Side-chain changes in a nanobody designed against a Bacteroidales mRNA interferase

The site on this Bacteroidales mRNA interferase posed a mixed chemical problem. Its helices and an adjoining loop placed hydrophobic side chains among acidic ones, so a binder had to cover nonpolar surface while leaving the carboxylates with water or polar partners.

Target sequence: MKRFTIYQVSLDPVTGAEMNKTRPCLIVSPDEMNRKLKTVQIVPLTSQFRDLPIRIKIKANPLSGLTNDSYAALDQLKTVDKKRLGNRIGNVSDLEAQIVCDTLLEMYQY

Starting nanobody sequence: EVQLVESGGGVVQPGGSLRLSCAASGFTFSSKTMYWYRQAAGIERELIAAITPDGNGVYVDSVKGRFTISRDNSENTMYLQMNSLRAEDTGLYYCARKSFNLRSRPWSVESSLSWGQGTLVTVSS

Structure prediction before any mutation:
């Protein structure tokens, strides 16, 4: 599992406002963590637009493997066991990866 | 206050070149990733390039190999060298940075970025 790859991920069971179902998720954890640990850190994708600064557009194209333009929900960042990962769907572009990481840094700036 | 001022736009023939500049003030420029966006008429702004604090540039495929993003941290300035210009490159070009400064604006996608006024690039024969 490589960073910035999109996988189908089973998210259930969930509680409250957590995103649920099996859906595309972006791997955001570094490759060294992904190799060493049984878990990965992911952000779910949704096709539903919400005008929030932590929702990053990911284009539907052959690289991403998405059928619809989607939004990486950085507010729904979570750790999941690798067993929850289904099929690989694609990758985000380098530019999309950059803005995802820059936004995560802004979220956690002390 | 954050200020971003773009310059260097103009009218150029297909195949021509332009160099855009972004003068920045009001923040620690050398520590921030900077972005170039463009907006063609009737289309939403699109992100086309980014440059990390240490000068690493990334690009969308449509400009890769033709555009070069660079920065001079001592001058608080970012550049976009645009070569082999095409008619589809016509638009208003903006520099931007990410920010979660919500004190003076509502929390939204638009307010999470600081933008300049833009500089117009027209590619026509």
């Amino acid at each position: 599992m490589k960073r910035f790859t999109i996988y189908q991920v089973s998210l259930d069971p969930v509680t409250g406002a957590e995103m649920n179902k099996t859906r595309p998720c972006l791997i955001v954890s570094p490759d060294e963590m992904n190799r060493k640990l049984k878990t990965v850190q992911i952000v779910p994708l949704t096709s539903q637009f919400r005008d929030l600064p932590i929702r990053i557009k990911i284009k539907a194209n052959p690289l991403s493997g998405l059928t619809n333009d989607s939004y990486a929900a950085l507010d729904q960042l979570k750790t999941v066991d690798k067993k929850r990962l289904g099929n690989r769907i694609g990758n985000v572009s380098d530019l999309e990866a950059q803005i995802v990481c820059d936004t995560l840094l802004e979220m956690y700036q002390y | 206050e954050v200020q971003l001022v773009e310059s260097g736009g103009g009218v150029v023939q297909p195949g021509g070149s332009l160099r855009l500049s972004c003068a920045a003030s009001g923040f620690t420029f050398s520590s921030k990733t900077m972005y170039w966006y463009r907006q063609a008429a009737g289309i939403e702004r699109e992100l086309i390039a980014a440059i990390t604090p240490d000068g690493n540039g990334v690009y969308v495929d449509s400009v890769k190999g033709r555009f070069t993003i660079s920065r001079d941290n001592s001058e608080n300035t970012m550049y976009l060298q645009m070569n082999s210009l095409r008619a589809e490159d016509t638009g208003l070009y903006y520099c931007a940075r990410k920010s979660f400064n919500l004190r003076s604006r509502p929390w939204s996608v638009e307010s999470s970025l600081s933008w300049g006024q833009g500089t117009l690039v027209t590619v026509s024969s």

All structures and effects on binding were computed, and none was measured in an experiment. Residues are numbered sequentially along each chain, without an antibody numbering scheme. Each candidate was made from, and compared with, the best design so far, called the template.

(1) K98S+F100L changed two residues in the binder's CDR3. K98 had contacted target I99, D102, T103 and E106, with a hydrogen bond to T103, and F100 had rested against target P53, I54, E106 and M107. The candidate was predicted to match the template in binding and was not retained. S98 touched only D102 and L100 only P53, and binder V109 lost its packing against target D51. New contacts may have compensated: binder E44 formed a salt bridge with target K57, and binder W107 reached target I54.

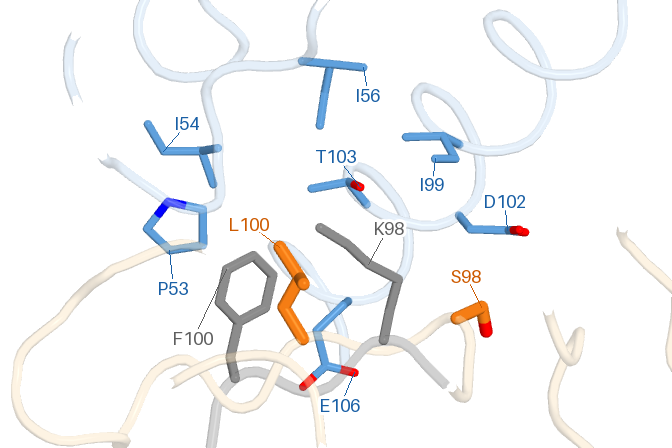
K98S+F100L is shown near target P53, I54, D102, T103 and E106, with old side chains gray, new ones orange and target residues blue. Only one of the repeated predictions is pictured each time, with dashes for its possible hydrogen bonds; some don't hold up in repeat predictions, and the text doesn't count them.

(2) Y35V replaced a CDR1 tyrosine that lay against target I99 and D102 and hydrogen-bonded to D102. The change sharply reduced predicted binding and was set aside. No reliable binding geometry emerged, but valine lacks both the reach and the hydroxyl that the tyrosine's contacts probably required.

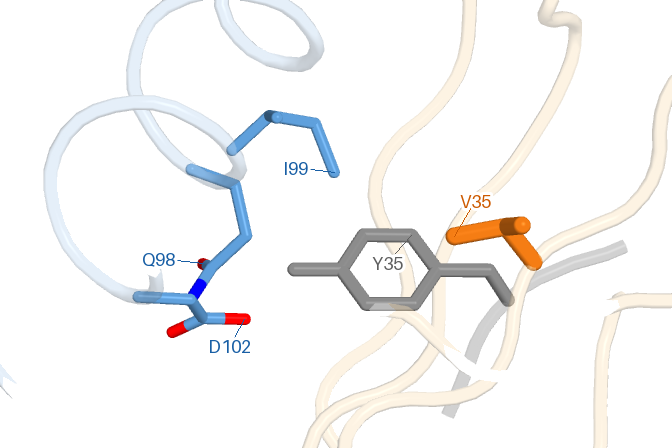
Y35V is shown with target Q98, I99 and D102.

(3) F100R put a charged side chain in place of the ring that contacted target P53, I54, E106 and M107. Computationally, this candidate bound far less favorably than the template, which stayed unchanged. The arginine could not be placed with confidence. Although E106 offered an opposite charge, the surrounding patch was largely nonpolar and probably a poor setting for a guanidinium group.

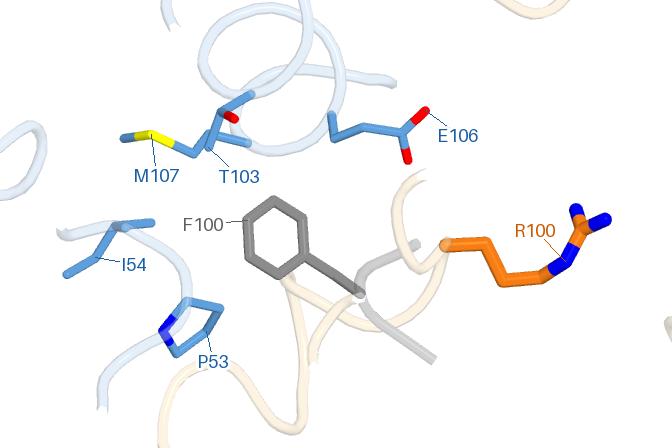
F100R is laid onto the template's pose beside target P53, I54, T103, E106 and M107.

(4) S108N+S112R enlarged two CDR3 serines. S108 had grazed target D51, L52 and P53, while S112 had sat against P53. The candidate was predicted to underperform the template and was dropped. Its arrangement on the target was uncertain, and this pair alone could not show which change was responsible.

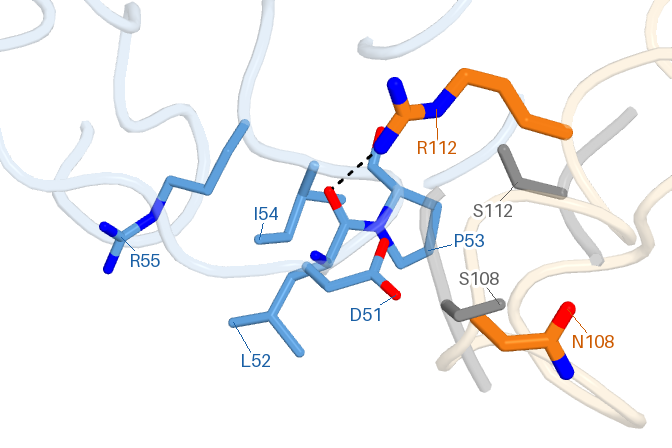
S108N+S112R is shown along target residues D51 to R55.

(5) S108N alone altered the serine at the edge of target D51, L52 and P53. The change left predicted binding about the same and was not kept. N108 made closer contact with D51, to no evident benefit. Its tolerance suggested that the preceding loss came from S112R, alone or in combination.

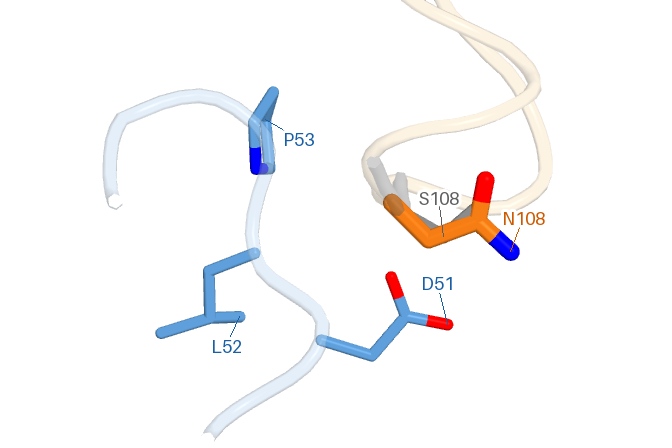
S108N is shown with target D51, L52 and P53.

(6) S112A removed the hydroxyl from the serine adjoining target P53. In the model, this candidate bound comparably to the template, which was retained. A112 still touched P53, and a salt bridge appeared between binder E44 and target K57. The hydroxyl seemed dispensable, with small size perhaps mattering more here.

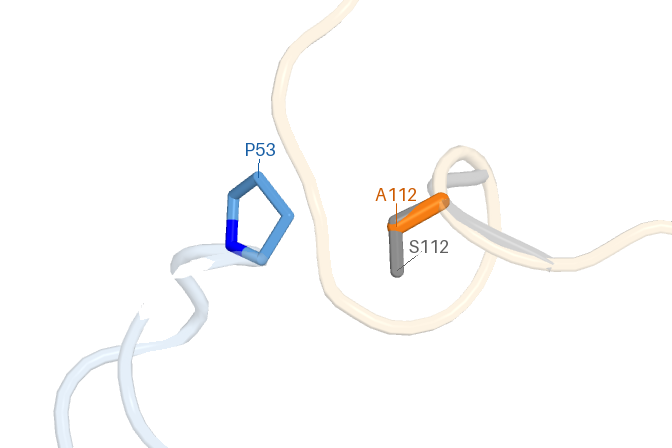
S112A is shown beside target P53.

(7) A50W+F100V enlarged a CDR2 alanine that skimmed target L95 and Q98 and shortened the CDR3 residue covering target P53, I54, E106 and M107. The candidate fell far short of the template in predicted binding and was discarded. No dependable complex was obtained. Tryptophan may have crowded the helix, or valine may have left its patch uncovered, but the effects could not be separated.

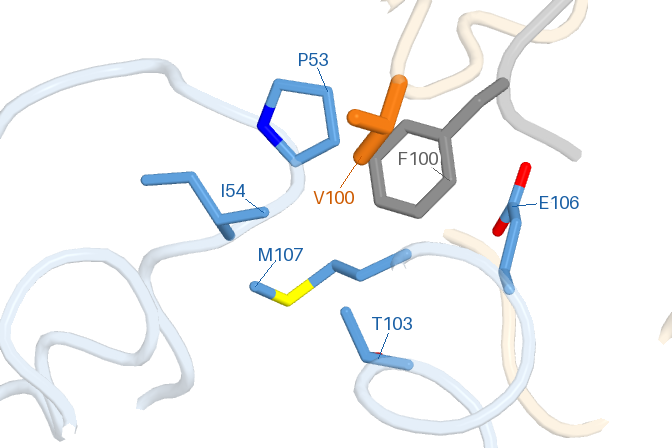
The F100V change is shown with target P53, I54, T103, E106 and M107.

(8) Y35T substituted a short hydroxyl-bearing residue for the tyrosine that contacted target I99 and hydrogen-bonded to target D102. The change reduced computed binding, so Y35 stayed. The threonine's contacts were unresolved. Together with Y35V, the result suggested that a short branched side chain could not stand in for the phenol, even when it carried a hydroxyl.

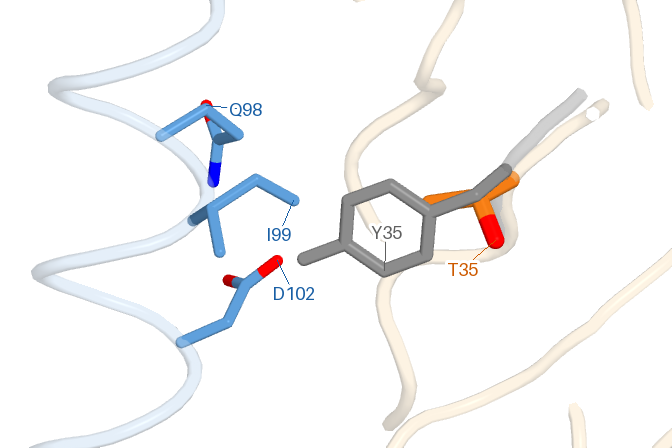
Y35T is shown with target Q98, I99 and D102.

(9) S108L placed a hydrophobic residue where serine lightly touched target D51, L52 and P53. Computationally, the candidate bound less favorably than the template and was not carried forward. Its position on the target was poorly defined. Because the similarly sized asparagine had been tolerated, the likely difficulty was a nonpolar group near the D51 carboxylate.

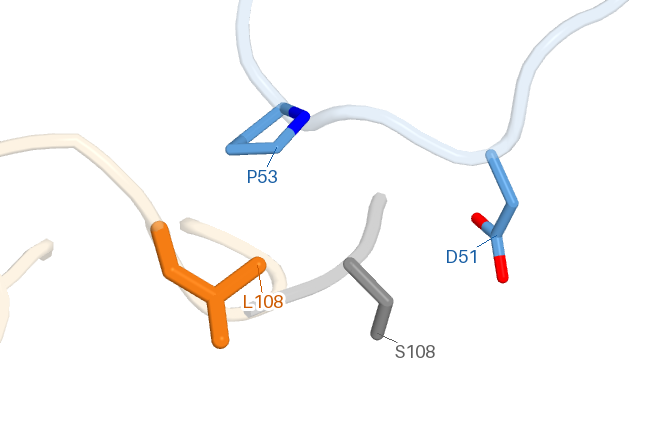
S108L is laid onto the template's pose beside target D51 and P53.

(10) F100L alone exchanged the ring lying against target P53, I54, E106 and M107 for an aliphatic side chain. The change boosted predicted binding, and this candidate became the template. L100 kept the same partners, while binder L47 lost contact with target I99. The contacts did not explain the gain, although leucine may have fitted the patch more easily. Comparison with candidate 1 implied that K98S had offset the benefit there.

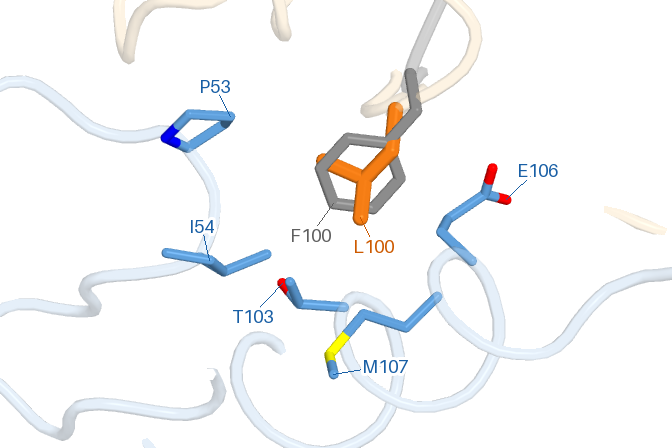
F100L is shown with target P53, I54, T103, E106 and M107.

(11) T52H+W107L changed a CDR2 threonine in marginal contact with target Q98 and a CDR3 tryptophan that now covered target L52, P53 and I54. The candidate was predicted to bind far more weakly than the template and was rejected. Neither new side chain could be located reliably. Loss of the broad indole surface was a plausible cause, but the histidine could also have contributed.

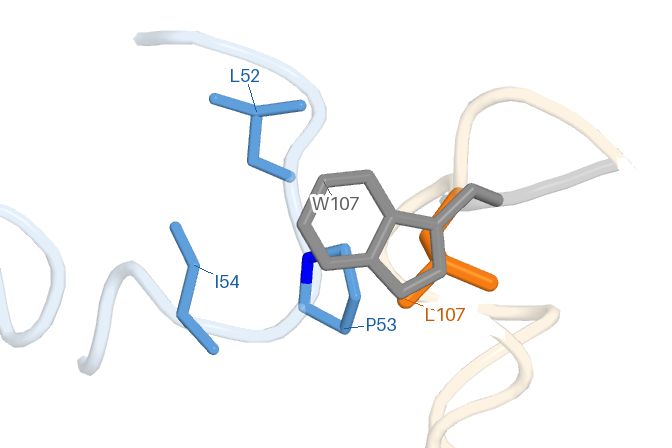
The W107L change is shown with target L52, P53 and I54.

(12) K98R+V109A altered two CDR3 residues. In the template, K98 hydrogen-bonded to the backbone of target P53 and touched target T103. V109 lay against target D51 and L52 and bonded to D51 through its own backbone. In the model, the candidate bound more favorably than the template and replaced it. R98 contacted target I99, and A109 preserved the backbone bond. Binder T33 and S99 gained hydrogen bonds to target D102 and E106, respectively, and binder L47 regained target I99. Binder K32 lost a hydrogen bond to target Q109, while binder T33 and Y35 lost their respective packing against target Q98 and D102. Better pairing of the target's carboxylates may have produced the gain, which could not be assigned to either change alone.

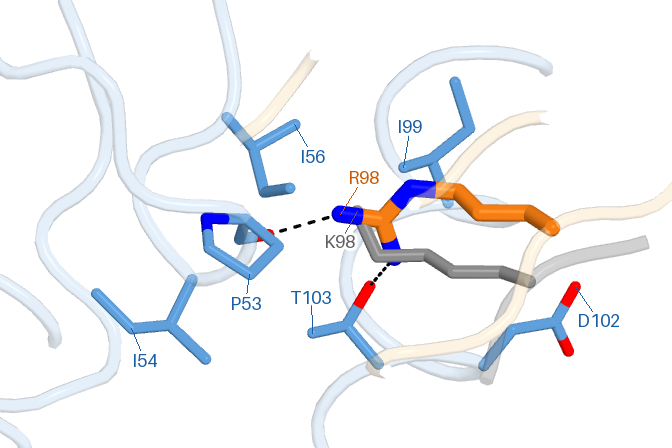
The K98R change is shown with target P53, I54, I56, I99, D102 and T103.

(13) R98Y exchanged the arginine touching target I99 for a neutral aromatic residue. The change lowered predicted binding, and R98 was kept. Y98 hydrogen-bonded to the backbone of target P53 and contacted target T103 and E106, and binder W107 reached target I54. However, binder Y35 lost target I99, and binder S99 lost its bond to E106. Given the apparent cost of serine here as well, a long cationic side chain probably suited the acidic surroundings best.

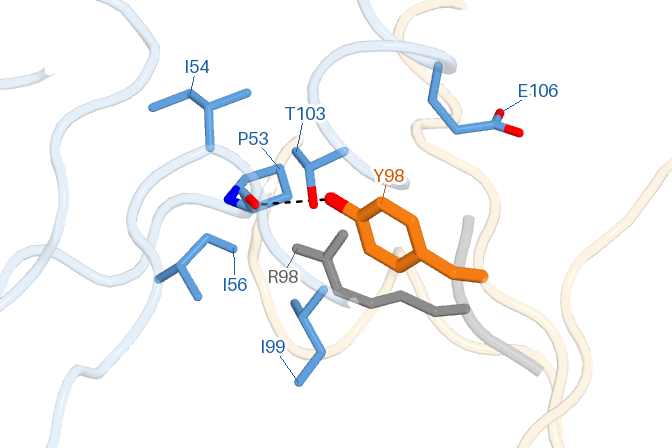
R98Y is shown with target P53, I54, I56, I99, T103 and E106.

(14) S99G removed the side chain of the CDR3 serine that hydrogen-bonded to target E106. Computationally, this candidate bound less well than the template and was set aside. G99 made only glancing contact with E106, while binder V60 came against target L95. The missing bond, added loop flexibility or both could have accounted for the loss.

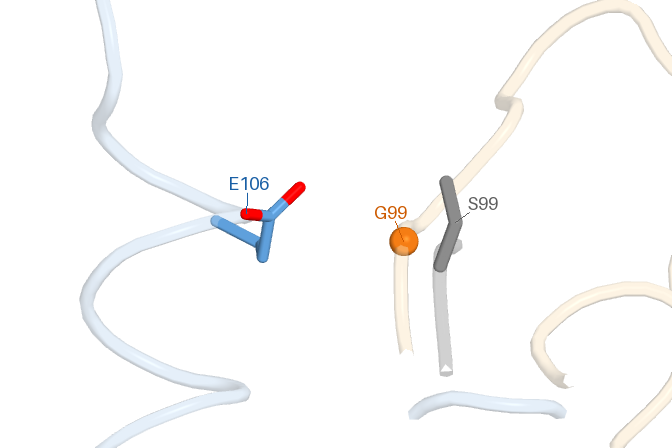
S99G is shown beside target E106.

(15) W107S put a small polar residue in place of the tryptophan resting on target L52 and P53. The candidate was predicted to underperform the template by a wide margin, so W107 remained. S107 scarcely reached target D51, L52 and P53. Binder S99 lost its bond to target E106, although binder V60 gained contact with target L95. This single change suggested that the indole both covered the target loop and helped to position CDR3.

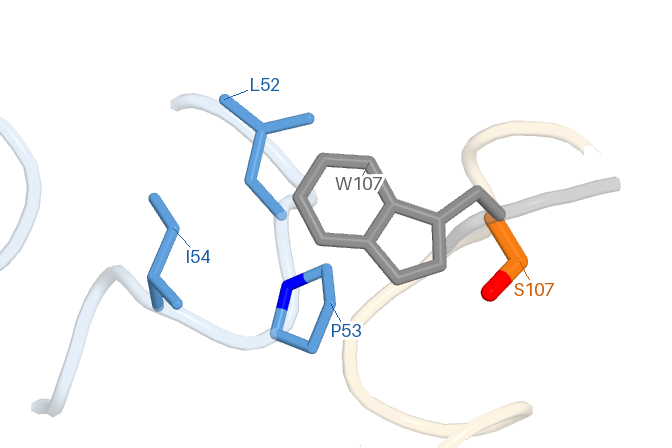
W107S is shown with target L52, P53 and I54.

(16) Y59L+W107N changed a CDR2 tyrosine that brushed target L95, along with the tryptophan on target L52 and P53. The pair greatly reduced modeled binding and was not adopted. Neither new residue held a consistent target contact. Binder L47 lost target I99, and both binder S99 and the backbone of binder L100 lost hydrogen bonds to target E106. The result agreed with a need for a large ring at binder position 107, although Y59L was not examined separately.

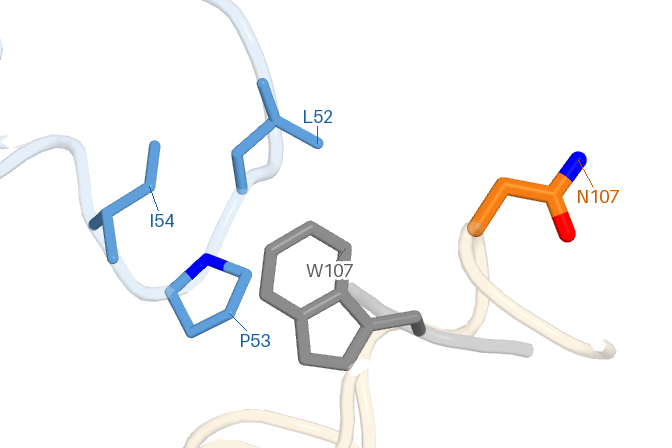
The W107N change is shown with target L52, P53 and I54.

(17) L113Y replaced a CDR3 leucine that had no persistent contact with the target. Computationally, the candidate bound more favorably than the template and took its place. Y113 only grazed target I99, which was too little to explain the gain. An indirect effect on the shape of CDR3 was possible.

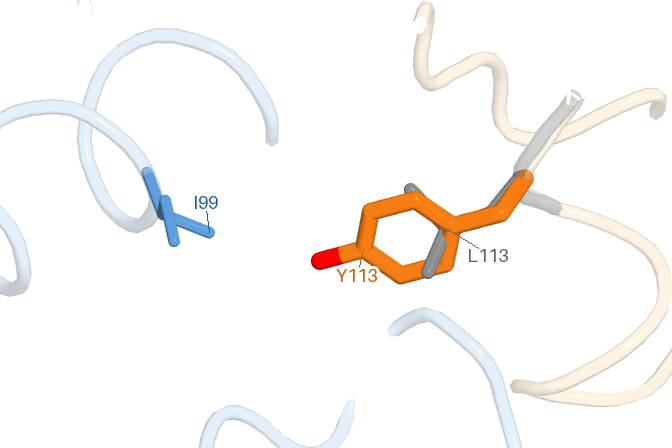
L113Y is shown beside target I99.

(18) K32R altered the CDR1 lysine that formed a salt bridge with target E106. The candidate was predicted to bind about as well as the template, and K32 was retained. R32 formed the same bridge, suggesting that either positive group served at this position.

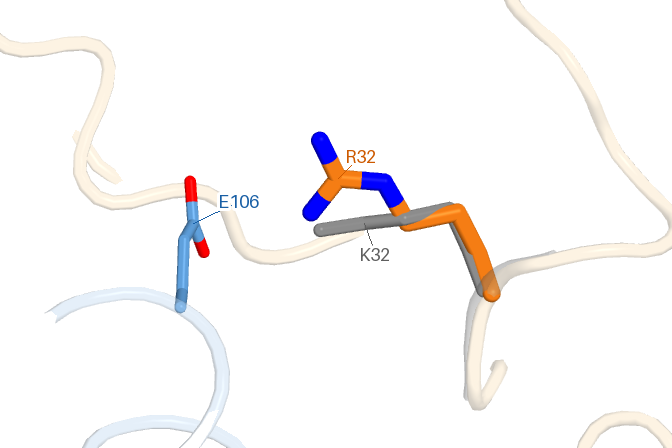
K32R is shown beside target E106.

The best design overall was candidate 17, which carried K98R+F100L+V109A+L113Y. It was predicted to bind far better than the starting nanobody, and its interface was modeled with moderate confidence.

Final sequence: EVQLVESGGGVVQPGGSLRLSCAASGFTFSSKTMYWYRQAAGIERELIAAITPDGNGVYVDSVKGRFTISRDNSENTMYLQMNSLRAEDTGLYYCARRSLNLRSRPWSAESSYSWGQGTLVTVSS

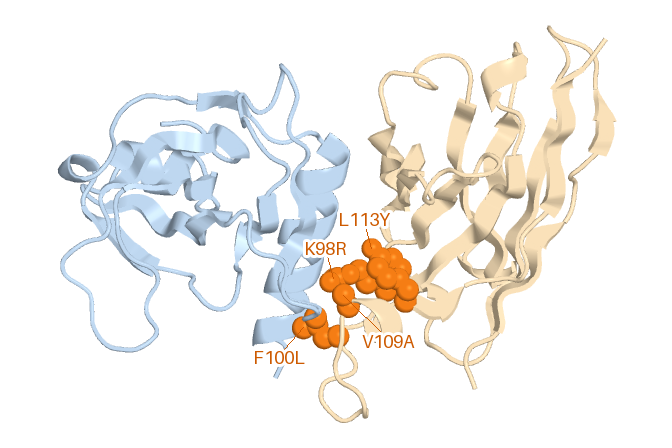
The final complex is shown with the target pale blue, the binder pale orange and the side chains that differ from the start as orange spheres.

Taken together, the predictions favored a binder that covered the target's nonpolar surface and supplied polar partners to its acids. The cover came from binder W107 on target L52 and P53, binder L100 on the patch around target P53, I54 and M107, and binder L47 and V58 around target L95. Target D102 took hydrogen bonds from binder T33 and Y35, with the tyrosine also lying against target I99. Target E106 was met by a positive residue at binder position 32, by binder S99 and by the backbone of binder L100. A long cationic residue was favored at binder position 98, where the final arginine bonded to target T103 and the P53 backbone. Alanine sufficed at binder position 109, whose bond to target D51 used the backbone, and tyrosine was preferred to leucine at 113 for unclear reasons. On the binder, the predictions argued against shrinking Y35 or W107, placing arginine at 100, serine or tyrosine at 98, glycine at 99 or leucine at 108, and, less certainly, arginine at 112.